Client: The target is a DUF3426 domain-containing protein from unclassified Nitrososphaerota, possibly just one domain of it: MPECAVELEGGEGAEVRGRVSVGYGGRYDGVSISAQVTGSNSLVSFESCNGRPAGGAKSRLFVPSGEMRDGVAEFVARVEPPVGGPHEIRVRAAIIEQHKEVESDTVFASRG

The starting antibody Fv, numbered sequentially along each chain, is: VH: EVKLVESGGDLVKPGGSLKLSCAASGFTFSDYYMSWVRQTPDKRLEWVATINANGGDTYYPDSVKGRFTISRDNAKNTLYLQIDSLKSEDTAIYFCARNYLPRVMGYWGQGTSVTVSS VL: DIVMTQSPATLSVTPGDRVSLSCRASQTIRTSLHWYQQKSHESPRLLIKFASKLASGIPSRFSGSGSGSDFTLSINSVEPEDVGVYYCQNGFEYPLTFGGGTKLEIK

Backbone model:
């Protein structure tokens, strides 16, 4: 089974940039990207994906397979409100096929 | 058992052409991106082409762009590399690779040898 | 183009040694760094993907670390079958580029 992978830009501040890659060439609905902050009540708000506005989606963004570029979704998000102290950002992406997750990946980033 | 078997490597003169083939078996070929990577006599590796699963998108470095053409026939489970206007620096072992992700070569064939010499 | 620089060029070790191989990228590639192993007379095989994730079937004595531009492949107890050349690869953006390799030998 081809894979799903998440990468986060090493970063600072409230900005969260990442890339989701999917190696699957068959039909799938899209990719679900979820992001959560631990150590704070702040939420992750998705600003854009592949240069398209994401509508400020909170904690979860769905990227239809037709919006993937070469199997890739490049997203920009923001922690709102910003967190001043230590916290962790958990990002998970999952390939959705026929309304079910078939492969997923999770990464963590430490901030503060 | 996953198998990738390259063929078509030969000794050719500068300016010549070759078509390399890679026969795939043991997996659903049409689900995967595929790549060609070459290893020059000094043992350096150089990526030379990638093709997506349906064959609609292809990618090349500038060093081979315009001279190399990657293609696939999903009905025959075969990947191809047409190499034209051959130069001495194209001398290498050419590997066929199955990509787990578009930019990760997960499984490699045994290679086929191309020598460009006057 | 992203230039990948590996050091040392050759590393001579005794079985059981812990070793580390270095790979540096000319610009940030986040964690899109992949490692391949090529034994004598064999094709390369994927060893580690995304800096730290072991590929299927790779022994746990191998590990990887790093992000941004500096990466390390570690073998915590070298075995004789680990002899070969290790390559790192930029997977962040096209063109995909490889380091020059580190040859691992037994003394």
């Amino acid at each position: 089974m081809p894979e799903c992978a998440v990468e986060l830009e090493g970063g600072e501040g409230a900005e969260v940039r990442g890339r989701v890659s999917v190696g699957y060439g068959g039909r799938y609905d899209g990719v679900s990207i979820s992001a959560q902050v631990t150590g704070s009540n702040s939420l992750v708000s998705f600003e854009s994906c592949n240069g398209r506005p994401a509508g400020g989606a909170k904690s979860r963004l769905f990227v239809p397979s037709g919006e993937m570029r070469d199997g890739v979704a490049e997203f920009v998000a923001r922690v709102e409100p910003p967190v001043g102290g230590p916290h962790e950002i958990r990002v998970r992406a999952a390939i959705i096929e026929q309304h079910k997750e078939v492969e997923s990946d999770t990464v963590f980033a430490s901030r503060g | 058992e996953v198998k990738l078997v390259e063929s078509g490597g030969d000794l050719v003169k500068p300016g010549g052409s070759l078509k390399l083939s890679c026969a795939a078996s043991g997996f659903t070929f049409s689900d995967y991106y595929m790549s060609w990577v070459r290893q020059t006599p000094d043992k350096r590796l150089e990526w030379v082409a990638t093709i997506n699963a349906n064959g609609g998108d292809t990618y090349y470095p500038d060093s081979v762009k315009g001279r190399f053409t990657i293609s696939r026939d999903n009905a025959k489970n075969t990947l191809y590399l047409q190499i034209d206007s051959l130069k001495s620096e194209d001398t290498a072992i050419y590997f066929c690779a199955r990509n787990y992700l578009p930019r990760v070569m997960g499984y490699w064939g045994q290679g086929t040898s191309v020598t460009v010499s006057s | 183009d992203i230039v990948m620089t590996q050091s040392p060029a050759t590393l001579s070790v005794t079985p059981g040694d812990r070793v580390s191989l270095s790979c540096r990228a000319s610009q940030t590639i986040r964690t899109s760094l992949h490692w391949y192993q090529q034994k004598s007379h064999e094709s390369p095989r994927l060893l580690i993907k995304f800096a730290s994730k072991l590929a299927s079937g790779i022994p746990s004595r191998f590990s990887g670390s790093g992000s941004g531009s500096d990466f390390t492949l570690s073998i915590n107890s070298v075995e004789p079958e680990d002899v070969g050349v290790y390559y790192c690869q930029n997977g962040f953006e096209y063109p995909l580029t490889f380091g020059g390799g580190t040859k691992l030998e037994i003394k």

Consultant: All structures and effects here come from computation, not experiment.

Client: The first candidate is VH L101F, in CDR-H3, where the leucine rests against the target's E3, S21 and V22. What happens to binding?

Consultant: It likely goes up. The phenylalanine keeps those contacts and adds the target's C4, A5 and G23, while VL T31 gains a backbone hydrogen bond to E7. A broad, flat ring probably covers these strands more fully than leucine does. This becomes the working design.

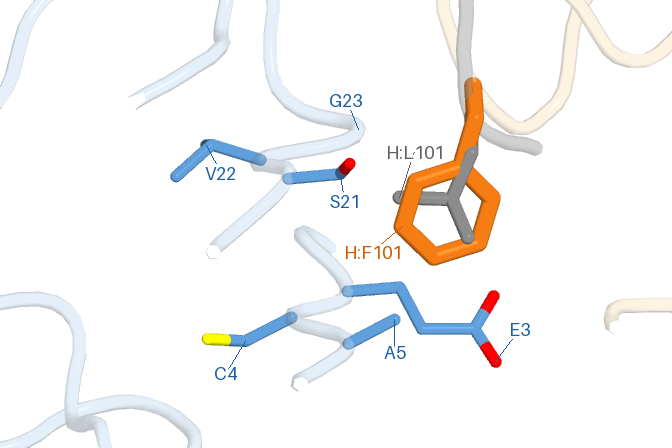
VH L101F beside the target's E3 to A5 and S21 to G23, with the old side chain gray, the new one orange and target residues blue. Here and below, any dashes link polar atoms that lie close in one sampled model; the text goes by what most predictions agree on, which may be fewer bonds.

Client: Would VH F101M, replacing the ring that lies across those strands, hurt the binder's grip?

Consultant: Yes, it is predicted to weaken binding. No reliable pose emerges, so I can only infer that a flexible hydrophobic chain is a poor stand-in for the ring.

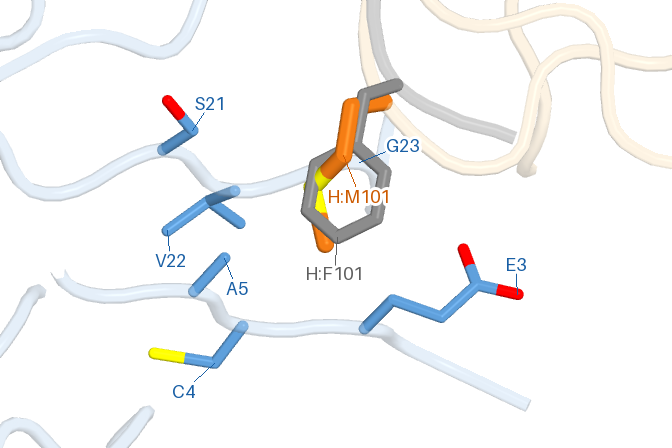
VH F101M with the target's E3 to A5 and S21 to V22 and G23.

Client: Is VH F101S, at the same position, expected to increase affinity?

Consultant: No, a large decrease is expected. The placement is again uncertain, but small, polar serine would presumably leave most of that surface uncovered.

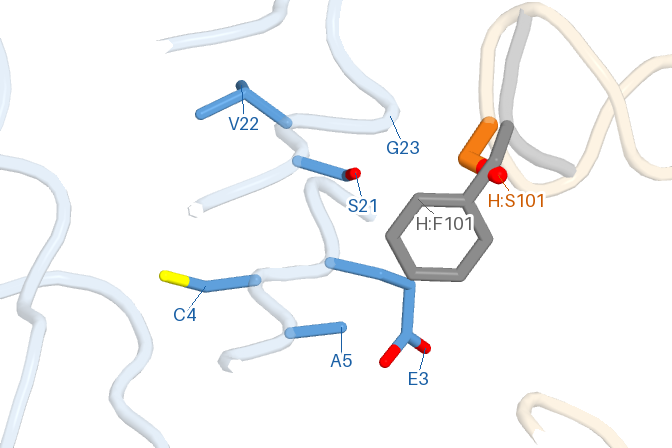
VH F101S with the target's E3 to A5 and S21 to G23.

Client: Next door, VH P102 sits against the target's D70. What does P102L do to binding?

Consultant: It likely falls sharply. There is no dependable structure to inspect, though proline restricts the backbone and may hold CDR-H3 in shape.

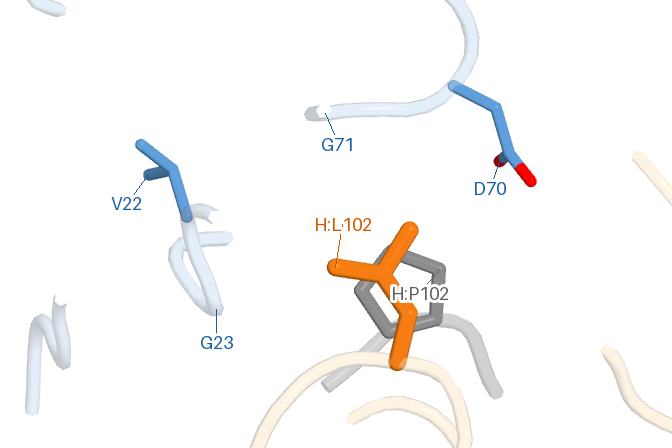
VH P102L near the target's V22, G23, D70 and G71.

Client: Would VH F101P, putting a proline in place of the strand-covering ring, loosen the grip?

Consultant: Yes, weaker binding is predicted, with no trustworthy pose. Proline lacks phenylalanine's reach and could also distort the loop. The working design still carries only L101F.

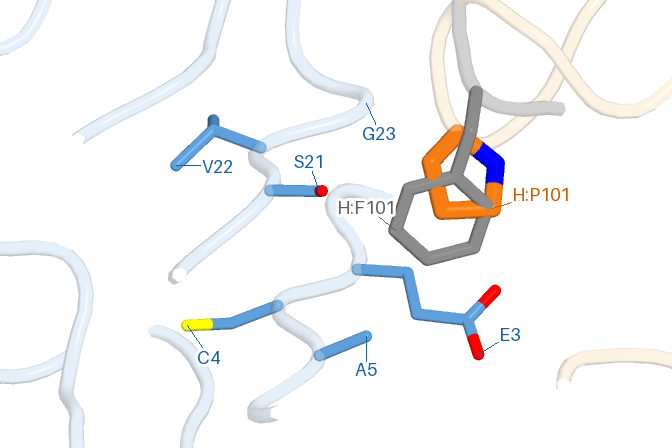
VH F101P with the target's E3 to A5 and S21 to G23.

Client: VH Y100, also in CDR-H3, only grazes the target's G23 in the working design. Is Y100R expected to raise affinity?

Consultant: Yes, a large increase is expected. The arginine forms a salt bridge with the target's E3 and hydrogen bonds to the backbone of M1 and G23. VH D31 and Y33 also gain contacts with G26, G25 and D70. A long, positive side chain seems well suited to an acidic residue with backbone carbonyls nearby. Y100R joins the working design.

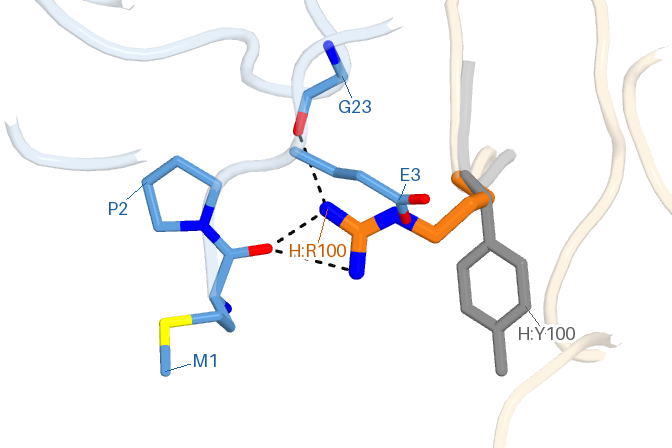
VH Y100R among the target's M1, P2, E3 and G23.

Client: In CDR-H1, VH Y33 leans on the target's G25 and hydrogen bonds to D70. How does binding respond to Y33M?

Consultant: It likely drops a long way. Methionine hardly reaches D70 and loses G25, and several hydrogen bonds elsewhere disappear, including the one from VH R100 to G23. Tyrosine probably works by supplying both a packing surface and a hydroxyl for the aspartate.

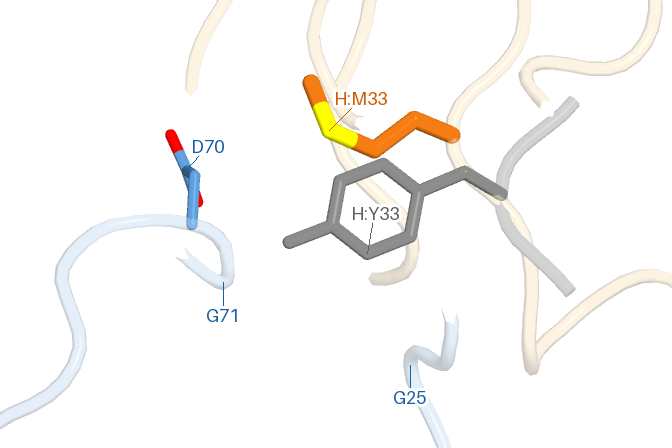
VH Y33M near the target's G25, D70 and G71.

Client: Would combining VH Y33H, at that G25 and D70 contact, with VH F101V, on the strands, hurt the grip?

Consultant: Yes, binding is predicted to be much weaker. Histidine keeps a hydrogen bond to D70 but loses G25, and valine touches only E3 and S21. Reduced packing is a plausible cause, though the blame cannot be assigned to either substitution alone.

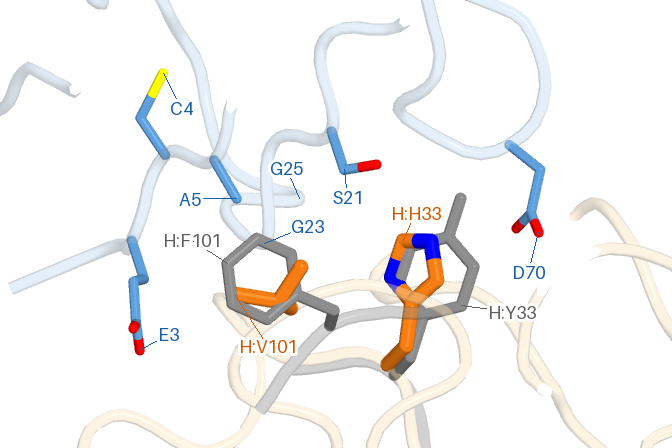
VH Y33H and F101V with the target's E3 to A5, S21, G23, G25 and D70.

Client: In CDR-L3, VL F92 lies against the target's R19 and hydrogen bonds to it through its own backbone. Should F92L increase affinity?

Consultant: No, a steep decrease is expected. Leucine makes only a glancing contact with R19, and the hydrogen bond goes. Aromatic rings pair well with arginine's flat, charged end, which may be what leucine cannot reproduce.

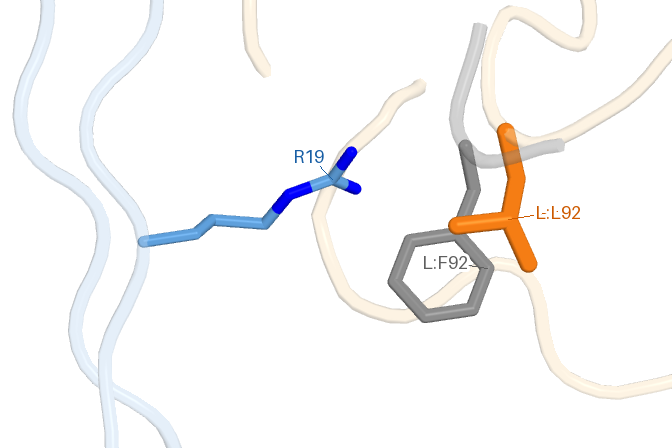
VL F92L beside the target's R19.

Client: VL F50, in CDR-L2, contacts the target's A5 and E7, while VL G91, in CDR-L3, just brushes R19. What happens with F50M plus G91T?

Consultant: Binding likely goes down a great deal, and the pose is unresolved. Losing the ring or crowding the glycine's space could each matter, but this candidate cannot separate them.

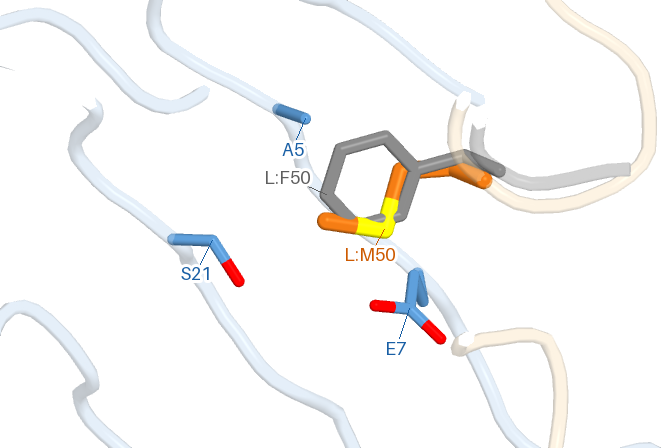
VL F50M with the target's A5, E7 and S21.

Client: VH F101Y adds a hydroxyl to the ring that spans E3 to A5 and S21 to G23. Would that hurt?

Consultant: Yes, it is predicted to weaken binding greatly. Yet tyrosine retains all that packing and adds hydrogen bonds to the target's E3 and the backbone of C4, so the contacts do not explain the result. Perhaps stripping water from the hydroxyl costs more than those bonds return.

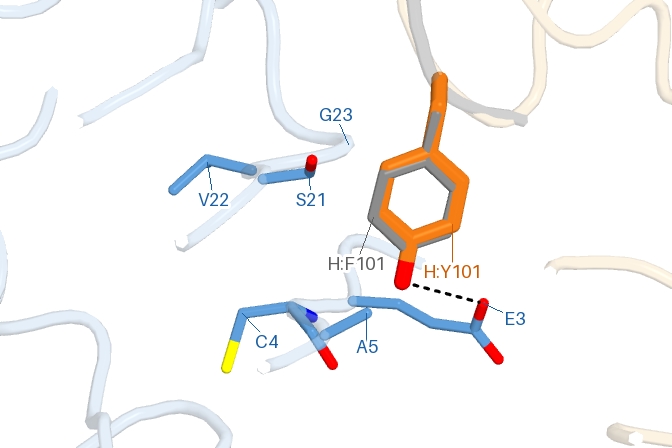
VH F101Y with the target's E3 to A5 and S21 to G23.

Client: The next candidate pairs VH F101I, on those same strands, with VL T31R in CDR-L1, where the threonine hydrogen bonds to the target's E7. Is higher affinity expected?

Consultant: No, much lower affinity is expected, and no convincing pose is found. Arginine might seem a natural partner for E7, but its effect is entangled with the loss of the ring. The working design remains VH L101F with Y100R.

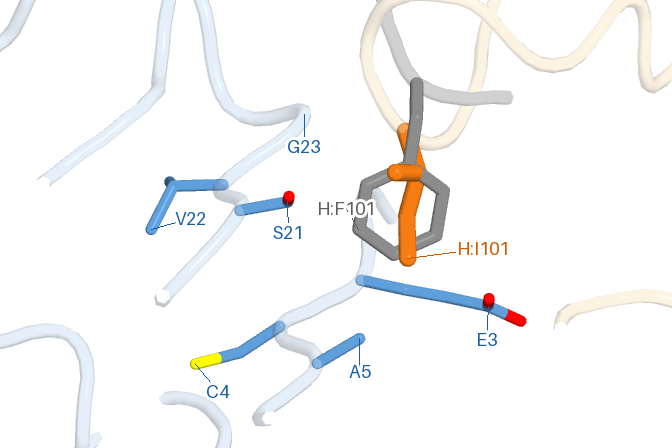
VH F101I with the target's E3 to A5 and S21 to G23.

Client: VH Y59, in CDR-H2, touches and hydrogen bonds to the target's D70. VL R30, in CDR-L1, forms salt bridges with E9 and E74 but sits near the positive R19. What do VH Y59K and VL R30Y together do to binding?

Consultant: It likely rises. The lysine makes no lasting target contact, while the new tyrosine settles against E7, E9, G18 and R19. Better packing and relief of repulsion from R19 may outweigh the lost bonds, though neither substitution appears alone to confirm that. Both enter the working design.

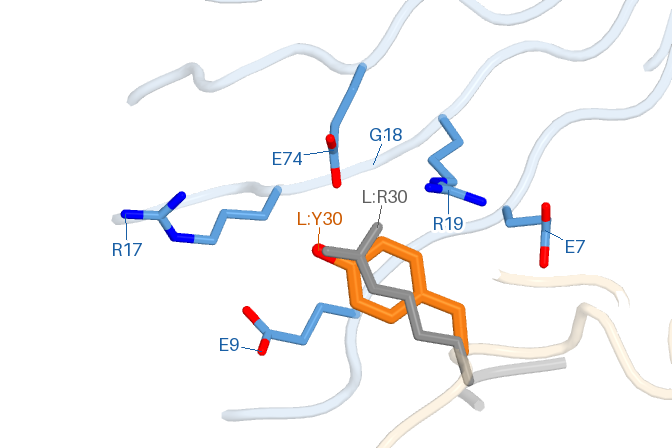
VL R30Y with the target's E7, E9, R17 to R19 and E74.

Client: On this background, VH P102 still rests on the target's D70. Would P102L hurt the grip here?

Consultant: Yes, a large loss is again predicted. Leucine moves onto V22, G23 and G71, while VH D31, VH Y33 and VL Y94 lose their packing against Y24, G25 and D70 respectively. That suggests proline helps keep the surrounding contacts aligned.

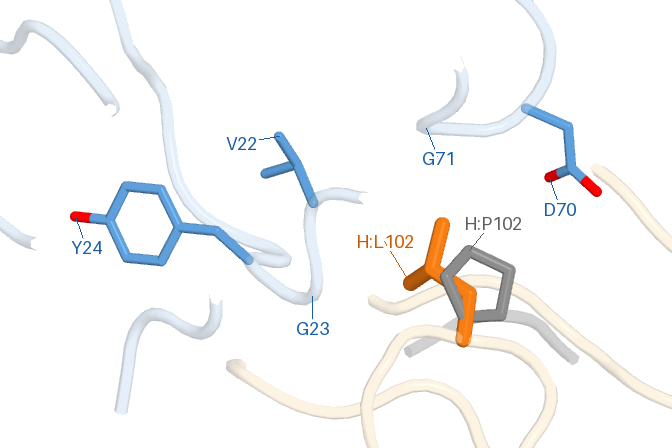
VH P102L near the target's V22 to Y24, D70 and G71.

Client: Is VH F101Y with VH P102K, changing both the ring on the strands and the proline by D70, expected to increase affinity?

Consultant: No, a major decrease is expected, without a credible pose. Lysine could in principle pair with D70, but the candidate gives up the proline and includes a tyrosine already unfavorable on its own.

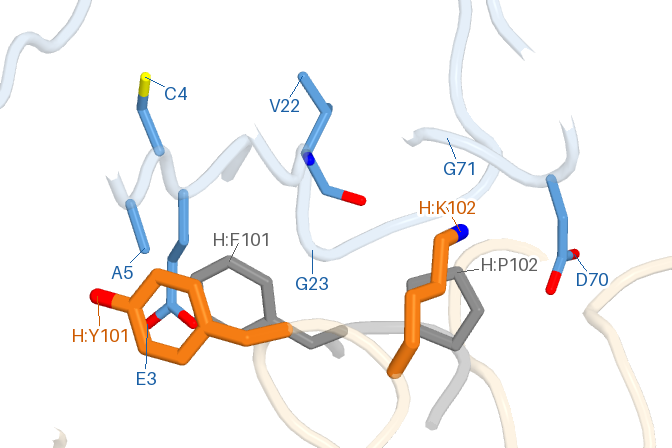
VH F101Y and P102K with the target's E3 to A5, V22, G23, D70 and G71.

Client: Which design is best overall?

Consultant: The one with VH Y59K, Y100R and L101F plus VL R30Y. It is predicted to bind far better than the start, and its modelled interface is confident: VH: EVKLVESGGDLVKPGGSLKLSCAASGFTFSDYYMSWVRQTPDKRLEWVATINANGGDTKYPDSVKGRFTISRDNAKNTLYLQIDSLKSEDTAIYFCARNRFPRVMGYWGQGTSVTVSS VL: DIVMTQSPATLSVTPGDRVSLSCRASQTIYTSLHWYQQKSHESPRLLIKFASKLASGIPSRFSGSGSGSDFTLSINSVEPEDVGVYYCQNGFEYPLTFGGGTKLEIK

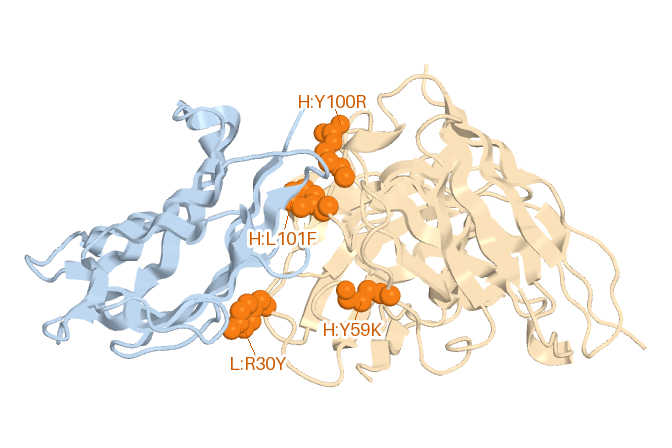
The whole final complex, with the target pale blue, the binder pale orange and side chains that differ from the start as orange spheres.

Client: What does this target want from a binder?

Consultant: The predictions favor phenylalanine at VH 101 across the target's strands, arginine at VH 100 for E3 and the nearby backbone, and proline at VH 102. They favor tyrosine at VH 33, between G25 and D70, and aromatic rings around R19, most clearly VL F92 and more tentatively VL Y30.

The best model also keeps VL T31, S32 and F50 against E7, and VL Y94 at D70. Salt bridges link VH R103 to D70, VL K49 to E3 and VL K53 to D105, although none of these supporting positions is varied alone.

The predictions argue against trading the key rings for smaller or aliphatic side chains, replacing the proline, or adding a hydroxyl at VH 101, even when it makes new hydrogen bonds.